How does a nanobody grip a surface crowded with positive charge? This site on a CS domain-containing protein from Brachionus sets lysines and arginines among tyrosines and exposed backbone, so a binder has charge, ring packing and hydrogen bonding to satisfy together. The structures and binding changes described here are all computed, and none is measured.

Target: MEPIRPNYSFEENDKNVTFVLIIDDLKVKRKLSRKFQKYPINARVINQSFEEQSINFTIKSLNNSIVYQFLIKRLPTQIIVEKTKIKYDNNKIELILTKAETETWKPYVEYDFETINLIK

Starting nanobody: QVQLQESGGGLVQAGGSLRLSCAASGSDDDFDIMGWYRQAPGKQRELVAHSDDDSDTYYADSVKGRFTISRDNAKNTVYLQMNSLKPEDTAVYYCNAEIIDDDGVQMTYWGQGTQVTVSS

A model of the two together, with the target as the first chain:
Amino acid sequence: MEPIRPNYSFEENDKNVTFVLIIDDLKVKRKLSRKFQKYPINARVINQSFEEQSINFTIKSLNNSIVYQFLIKRLPTQIIVEKTKIKYDNNKIELILTKAETETWKPYVEYDFETINLIK
Amino acid sequence: QVQLQESGGGLVQAGGSLRLSCAASGSDDDFDIMGWYRQAPGKQRELVAHSDDDSDTYYADSVKGRFTISRDNAKNTVYLQMNSLKPEDTAVYYCNAEIIDDDGVQMTYWGQGTQVTVSS
Repeated sequence: MEPIRPNYSFEENDKNVTFVLIIDDLKVKRKLSRKFQKYPINARVINQSFEEQSINFTIKSLNNSIVYQFLIKRLPTQIIVEKTKIKYDNNKIELILTKAETETWKPYVEYDFETINLIK
Repeated sequence: QVQLQESGGGLVQAGGSLRLSCAASGSDDDFDIMGWYRQAPGKQRELVAHSDDDSDTYYADSVKGRFTISRDNAKNTVYLQMNSLKPEDTAVYYCNAEIIDDDGVQMTYWGQGTQVTVSS
């Protein structure tokens, strides 16, 4: 099955960028051994590649075998890879990236982060 | 270094039973999810069953009522009891284990697989 790009929202402050991926029917459960951290119970992460200037997050739904891929081949600026956080919740996944520089990524939202051409 | 060792595969007649075991070693943490996938020739690998560390389980529709997953967390071992086996259950069965860390990063481990063959 060919992967599809999930719908998402974009949030940003001076330090962080958050991609809120909409994953319909995702179910999560709270871990017993760690406070209130949640994890997916009906989906499997099959790729979570975070690099200084690219990301690839791929998750497969176990119920319907849909593969969601959120890929950005070139991020607007570098990220601090080791500070990356992933939060799971029902119907959504937050990819929380720490920017290496304070430069805003907002101009790239219009292009769905799929292009490096900026037309202002 | 995490290692998963599977056992219990083999040849069985339709209607028979097998019990698969998978022992995990080399992790300082308990596994959040342990489970079983299978892959028949010419098909994609599919989830059979998984269990979290709190005895919540998930079963593929094709095995519900026939297969039972269980875990022994003290031994880091997961079991798959397979009853009422059908020729369609013929596949290589893979043990799977996952740890999700405090940052939400998922570490996924696979066994080498064990063959299950169900003859008519």

Residues are numbered sequentially along each chain, not by an antibody scheme. The starting design meets the target's K29, K31, R34, R44 and K85 with acidic side chains, while its CDR3 runs beside the target strand carrying I86 and Y88. Every swap is in the binder and is judged against the current lead, initially this starting design.

Step 1 makes I100P and D103T in CDR3. I100 packs on the target's Y39 and makes backbone hydrogen bonds to K31 and R34, while D103 forms a salt bridge with K85 and pairs with the backbone of I86. When the swaps are modeled, the complex is severely destabilized, with no reliable pose. Proline removes a backbone NH and threonine removes a charge, but their effects cannot be separated.

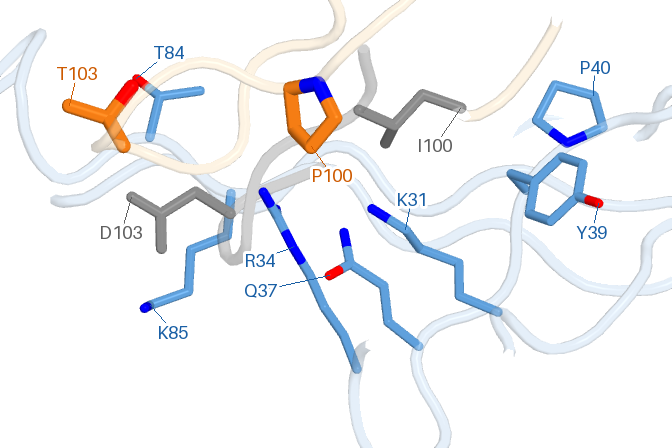
I100P and D103T on the lead's pose near target Y39 and K85, with old side chains gray, new ones orange and target residues blue. The close-ups each come from a single predicted structure, whose polar contacts are dashed; the discussion ignores those that don't recur across predictions.

Step 2 tries D102Y and G104E, also in CDR3. D102 only grazes the target's R34 and Q37, and the backbone of G104 hydrogen-bonds to Y88. Note: this pair is expected to weaken the complex greatly. No dependable placement emerges, perhaps because a side chain at 104 crowds the target strand, though the tyrosine could also contribute.

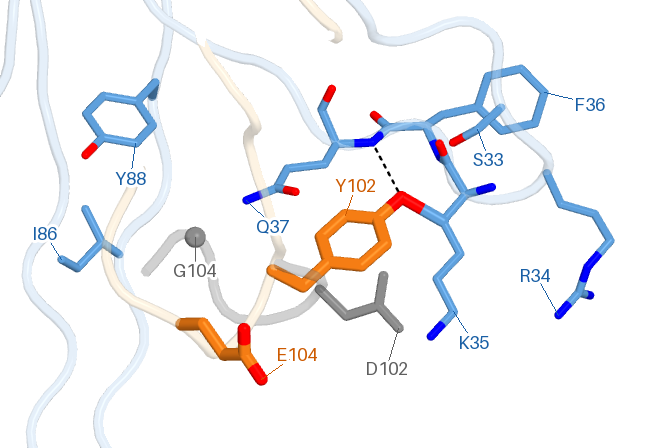
D102Y and G104E near target R34, Q37 and Y88.

Step 3 combines D56Q in CDR2 with G104I. D56 forms a salt bridge with the target's K29, and G104 holds the backbone bond to Y88. As a result of these swaps, much predicted affinity is lost. The binding mode becomes uncertain, which could reflect either the missing charge or a branched side chain replacing glycine.

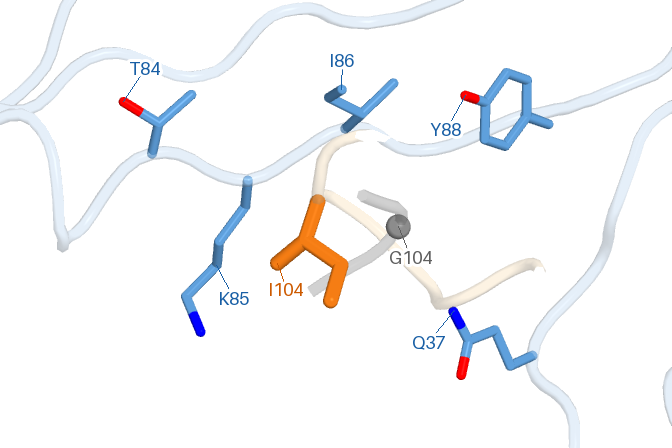
G104I on the lead's pose beside target I86 and Y88.

Step 4 makes D103S alone, replacing the aspartate that lies against the target's K85 and I86. When it is modeled, the complex is sharply destabilized. With no trustworthy pose, contacts cannot explain why, although serine may be too small to support the loop against K85.

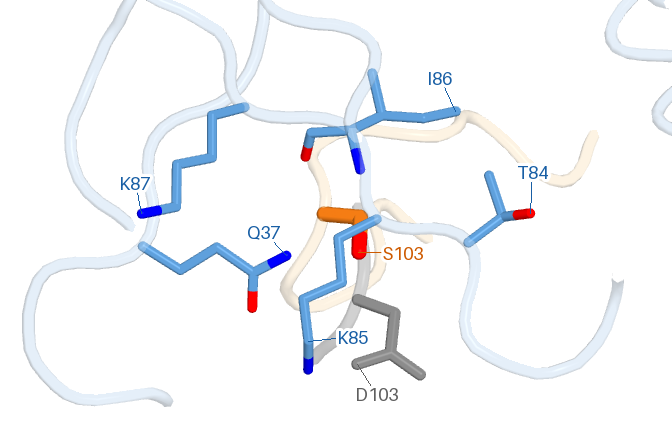
D103S on the lead's pose near target K85 and I86.

Step 5 takes D56Q by itself, at one of three CDR2 aspartates around the target's K29. Note: the swap is expected to leave the complex essentially unchanged, and it is not kept. Q56 hardly reaches K29, while binder D53 gains packing on L32 and D102 on R34. D52 and D54 probably satisfy the lysine already, which points to G104I as the trouble in step 3.

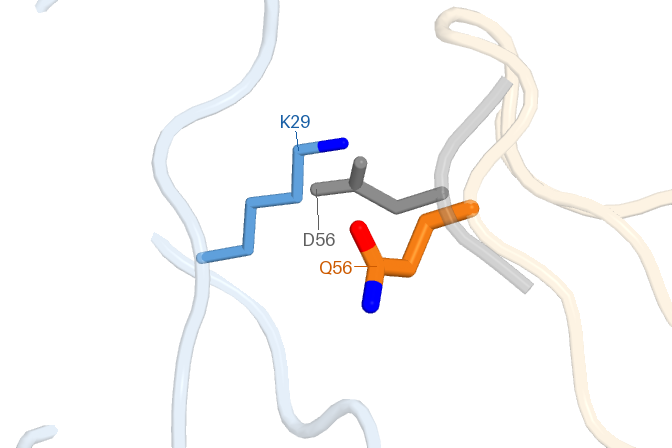
D56Q beside target K29.

Step 6 pairs Y58G in CDR2 with D103E. Y58 brushes the target's L62 and N63, and D103 carries the salt bridge to K85. With these swaps, predicted affinity falls steeply, and no convincing pose remains. Glutamate keeps the charge but may put it too far out, or losing the tyrosine ring may loosen CDR2.

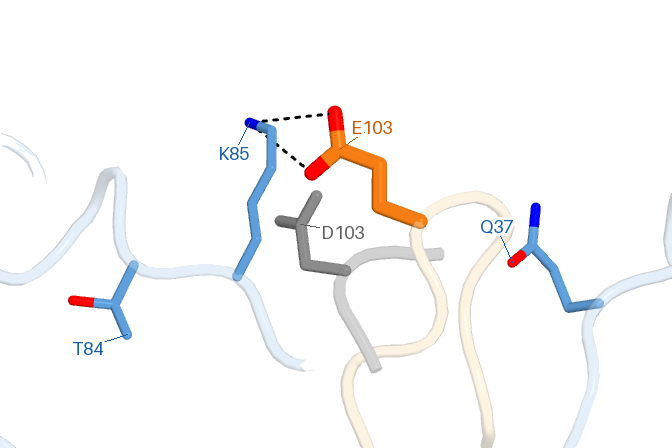
D103E near target T84 and K85.

Step 7 introduces H50E in CDR2 and M107N in CDR3. H50 hydrogen-bonds to the backbone of the target's I41 and both packs on and hydrogen-bonds to R44, whereas M107 only skims Q48. The modeled complex is heavily destabilized and has no clear pose. An acid near arginine looks attractive, but glutamate probably cannot reproduce histidine's ring packing and hydrogen-bond donation. A role for M107N is not excluded.

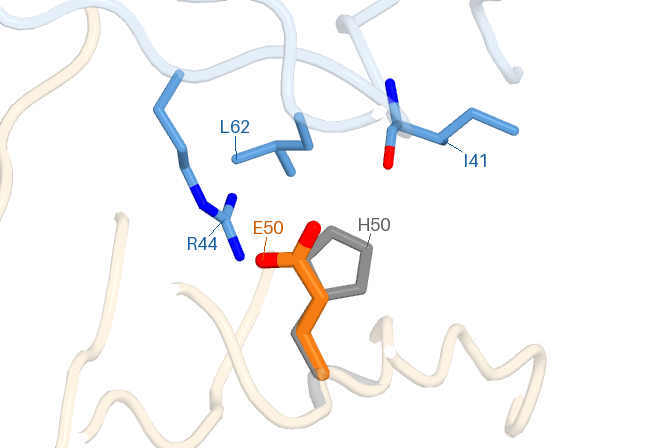
H50E on the lead's pose near target I41, R44 and L62.

Step 8 makes D101P and G104L in CDR3. D101 lightly touches the target's R34 and Q37, and G104 bonds to Y88. Note: the pair is expected to weaken the complex drastically. The nanobody again finds no reliable position. Proline may distort the loop, but glutamate, isoleucine and leucine at 104 now share this result, suggesting that the position needs glycine's small size or backbone freedom.

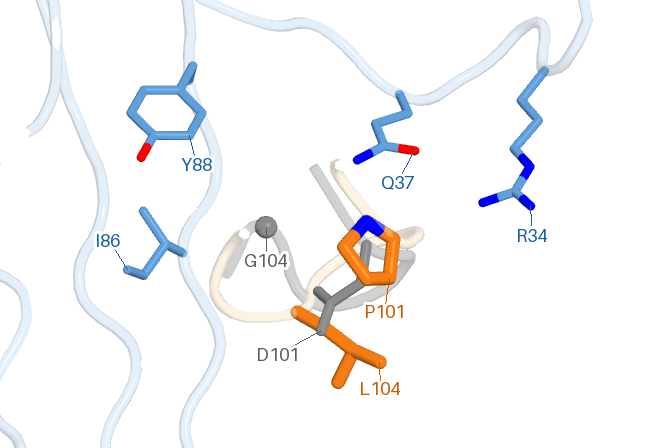
D101P and G104L near target R34, Q37 and Y88.

Step 9 tests E98L and D103N in CDR3, whose original side chains form salt bridges with the target's R44 and K85, respectively. As a result of the two swaps, predicted affinity is gained, and this becomes the current lead. L98 barely meets R44, and binder I33 loses its packing there. N103 still packs on K85 and pairs with the backbone of I86. Asparagine's close match to aspartate in shape may preserve the loop, but the contacts do not explain the gain, and neither swap can take sole credit.

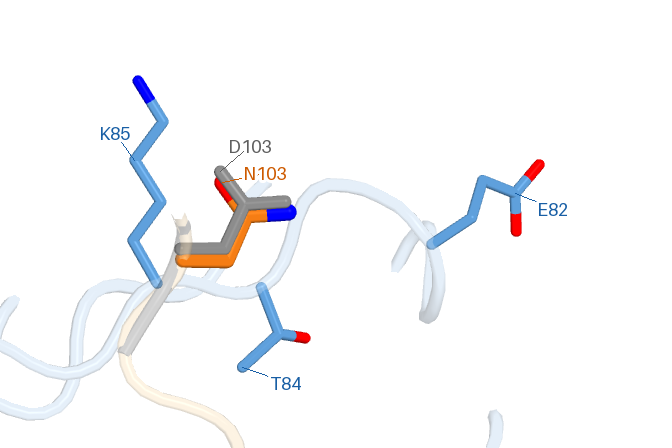
D103N near target E82, T84 and K85.

Step 10 makes D54V in CDR2 and V105P in CDR3. D54 packs on the target's K29 and L32 and forms a salt bridge with K29, while V105 sits loosely by Q48 and I86. When the pair is modeled, the complex is badly destabilized, leaving no credible pose. Proline may disturb the backbone next to G104, or valine may suit the polar surroundings of K29 poorly.

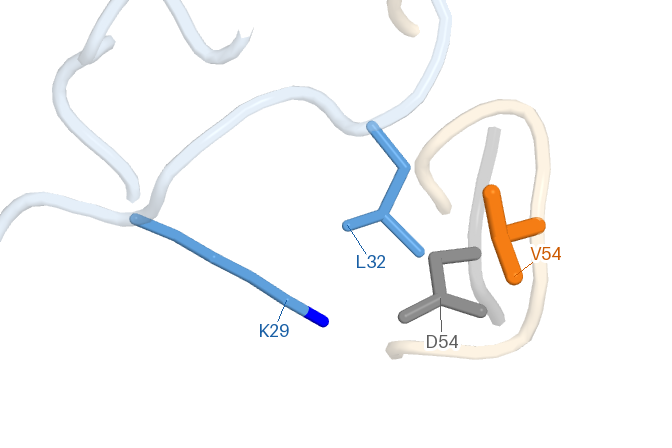
D54V near target K29 and L32.

Step 11 tries I33V in CDR1 with V105M. I33 packs on the target's Y39, and V105 has only glancing contact with Q48 and I86. Note: these swaps are expected to leave the complex about as stable as before, so the lead stands. V33 still packs on Y39, and the longer M105 reaches Q48, F50, T84 and I86, but framework residue Y37 loses packing on R44. Gains and losses may cancel.

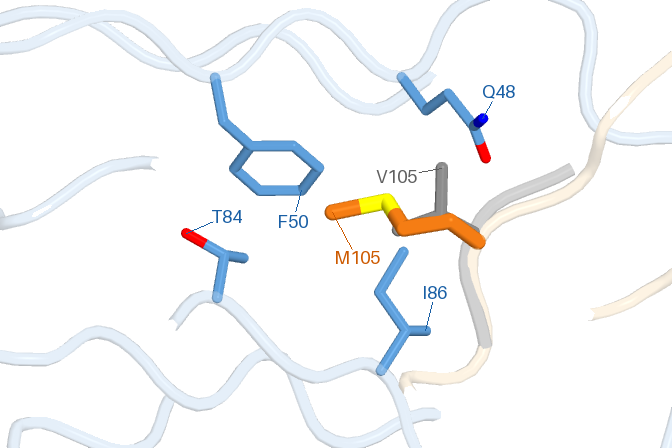
V105M among target Q48, F50, T84 and I86.

Step 12 combines D32R in CDR1 with L98I. D32 packs on the target's K31 and forms a salt bridge with it, and L98 lies at the edge of R44. As a result of these swaps, a large share of predicted affinity is lost, along with any firm pose. Repulsion between arginine and K31 is a plausible cause, although the altered branching at 98 is not tested separately.

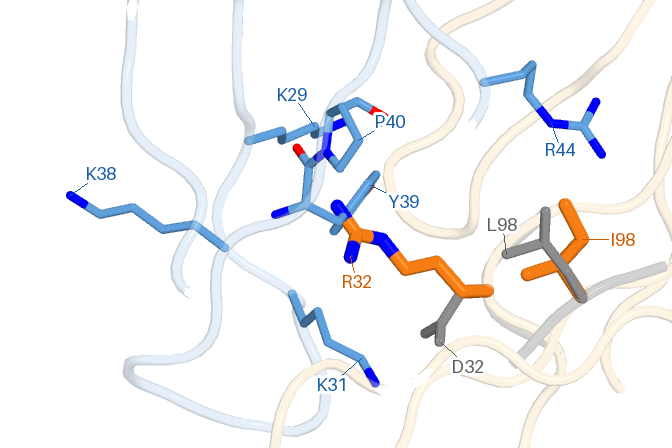
D32R and L98I on the lead's pose near target K31, Y39 and R44.

Step 13 makes D52Q and D54Q in CDR2. Both aspartates form salt bridges with the target's K29, and D52 also packs on and hydrogen-bonds to Y39. In the model, the complex is strongly destabilized and the pose is unresolved. Neutralizing D56 was tolerated, but removing these two acids together probably leaves K29 poorly compensated, and the longer side chains may also fit badly.

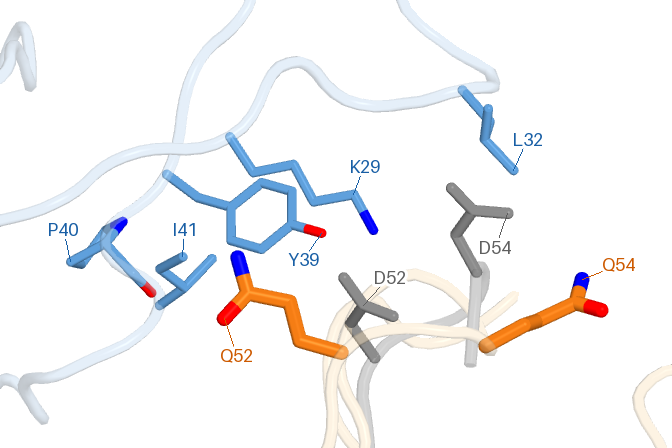
D52Q and D54Q on the lead's pose near target K29, L32 and Y39.

Step 14 brings in D53E in CDR2 and I100Y in CDR3. D53 scarcely touches the target's L32 and Y39, while I100 packs on Y39 and makes a backbone hydrogen bond to K31. Note: the pair is expected to strengthen the complex greatly, and it becomes the current lead. E53 packs on L32 and hydrogen-bonds to its backbone. Y100 packs on Y39, P40 and Y88, keeping the backbone bond to K31 and adding one to Q37.

Elsewhere, binder D32 gains packing on Y39, L98 settles on R44 and Q106 bonds to the backbone of V45, while D52 loses its hydrogen bond to Y39 and N103 its packing on K85. The broader ring probably fills an aromatic patch, and the longer acid reaches backbone that aspartate missed. The credit belongs to the pair.

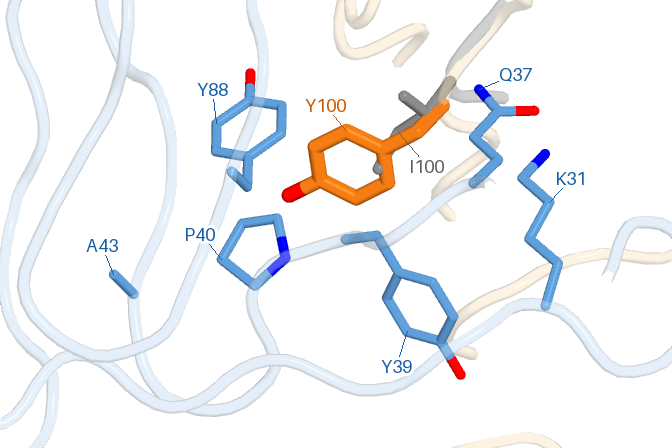
I100Y among target Y39, P40 and Y88.

Step 15 makes N96I and N103I in CDR3. N96 only grazes the target's R44, and N103 pairs with the backbone of I86. As a result of these swaps, predicted affinity is lost, and the lead is unchanged. I96 makes no lasting target contact. I103 keeps the backbone pairing and packs on K85, but binder D102 loses a salt bridge with R34. Hydrophobic branching may shift the loop unfavorably from either position.

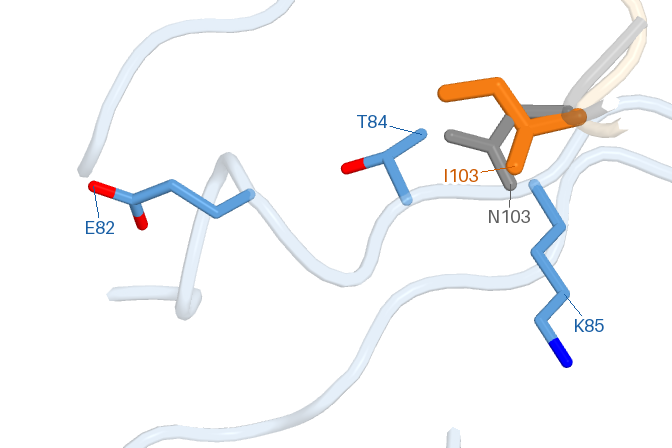
N103I near target E82, T84 and K85.

Step 16 tests D32E and D54H. D32 packs on the target's K31 and Y39 and forms a salt bridge with K31, while D54 forms one with K29. When the pair is modeled, the complex is largely unaffected, and neither swap is kept. E32 reproduces the old contacts. H54 trades its salt bridge for packing on K29 and L32 and a hydrogen bond to the backbone of R30, while binder D52 and E53 gain packing on Y39. The exchange appears roughly even.

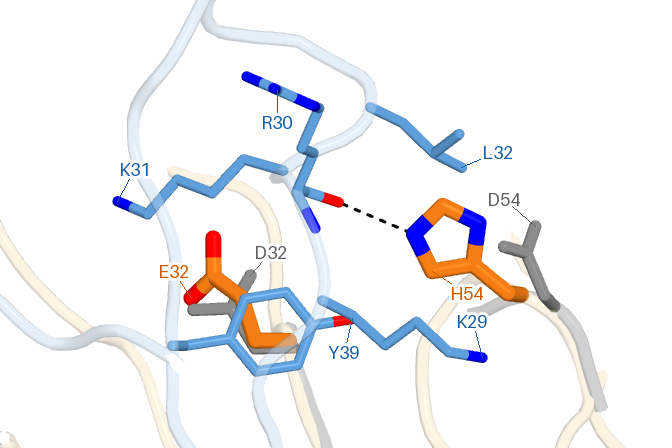
D32E and D54H near target K29, R30, K31 and Y39.

Step 17 makes D32N alone, at the CDR1 aspartate that rests on the target's Y39 and pairs with K31. Note: this swap is expected to strengthen the complex, and it becomes the current lead. N32 keeps the packing on both residues without the salt bridge. Binder D29 now pairs with K31, D30 hydrogen-bonds to S33, and the backbone of E53 bonds to Y39. A neutral amide may ease crowding among the loop's acids while a neighbor takes over the lysine.

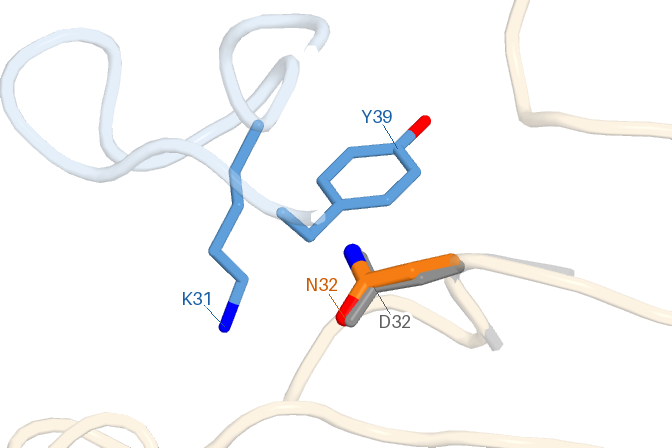
D32N beside target K31 and Y39.

The best design overall carries D32N, D53E, E98L, I100Y and D103N. It has a confidently modeled interface and is predicted to bind far better than the starting nanobody.

Final nanobody: QVQLQESGGGLVQAGGSLRLSCAASGSDDDFNIMGWYRQAPGKQRELVAHSDEDSDTYYADSVKGRFTISRDNAKNTVYLQMNSLKPEDTAVYYCNALIYDDNGVQMTYWGQGTQVTVSS

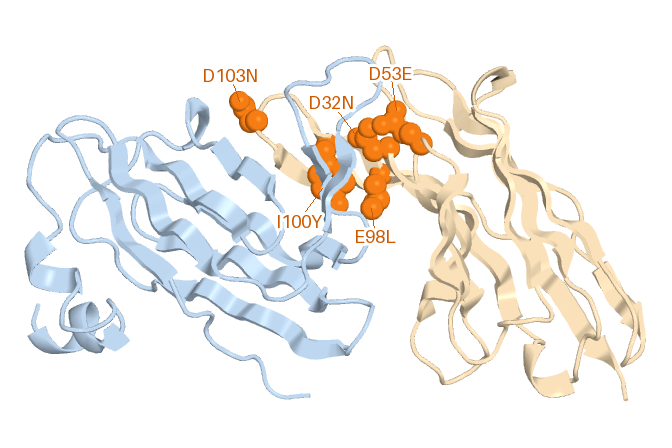
The final complex, with the target pale blue, the binder pale orange and side chains that differ from the start shown as orange spheres.

The predictions favor acids placed selectively on this basic surface. The target's K29 is met by binder D52, D54 and D56, of which D54 or D56 can be replaced in some designs, while K31 pairs with D29 and R34 with D102. Neutral asparagine is favored at 32 and, alongside leucine at 98, at 103. The best model also has tyrosine at 100 against the target's Y39, P40 and Y88, glutamate at 53 reaching L32, and histidine at 50 bonding to I41 and R44.

The predictions also favor preserving the CDR3 backbone bonds to the target's I86 and Y88, with glycine at 104 and an aspartate-shaped side chain at 103. They argue against serine at 103 and against replacing both D52 and D54 with glutamine. Bulk at 104, prolines in CDR3, arginine at 32 and glutamate at 50 also look best avoided, though each appears only in paired swaps.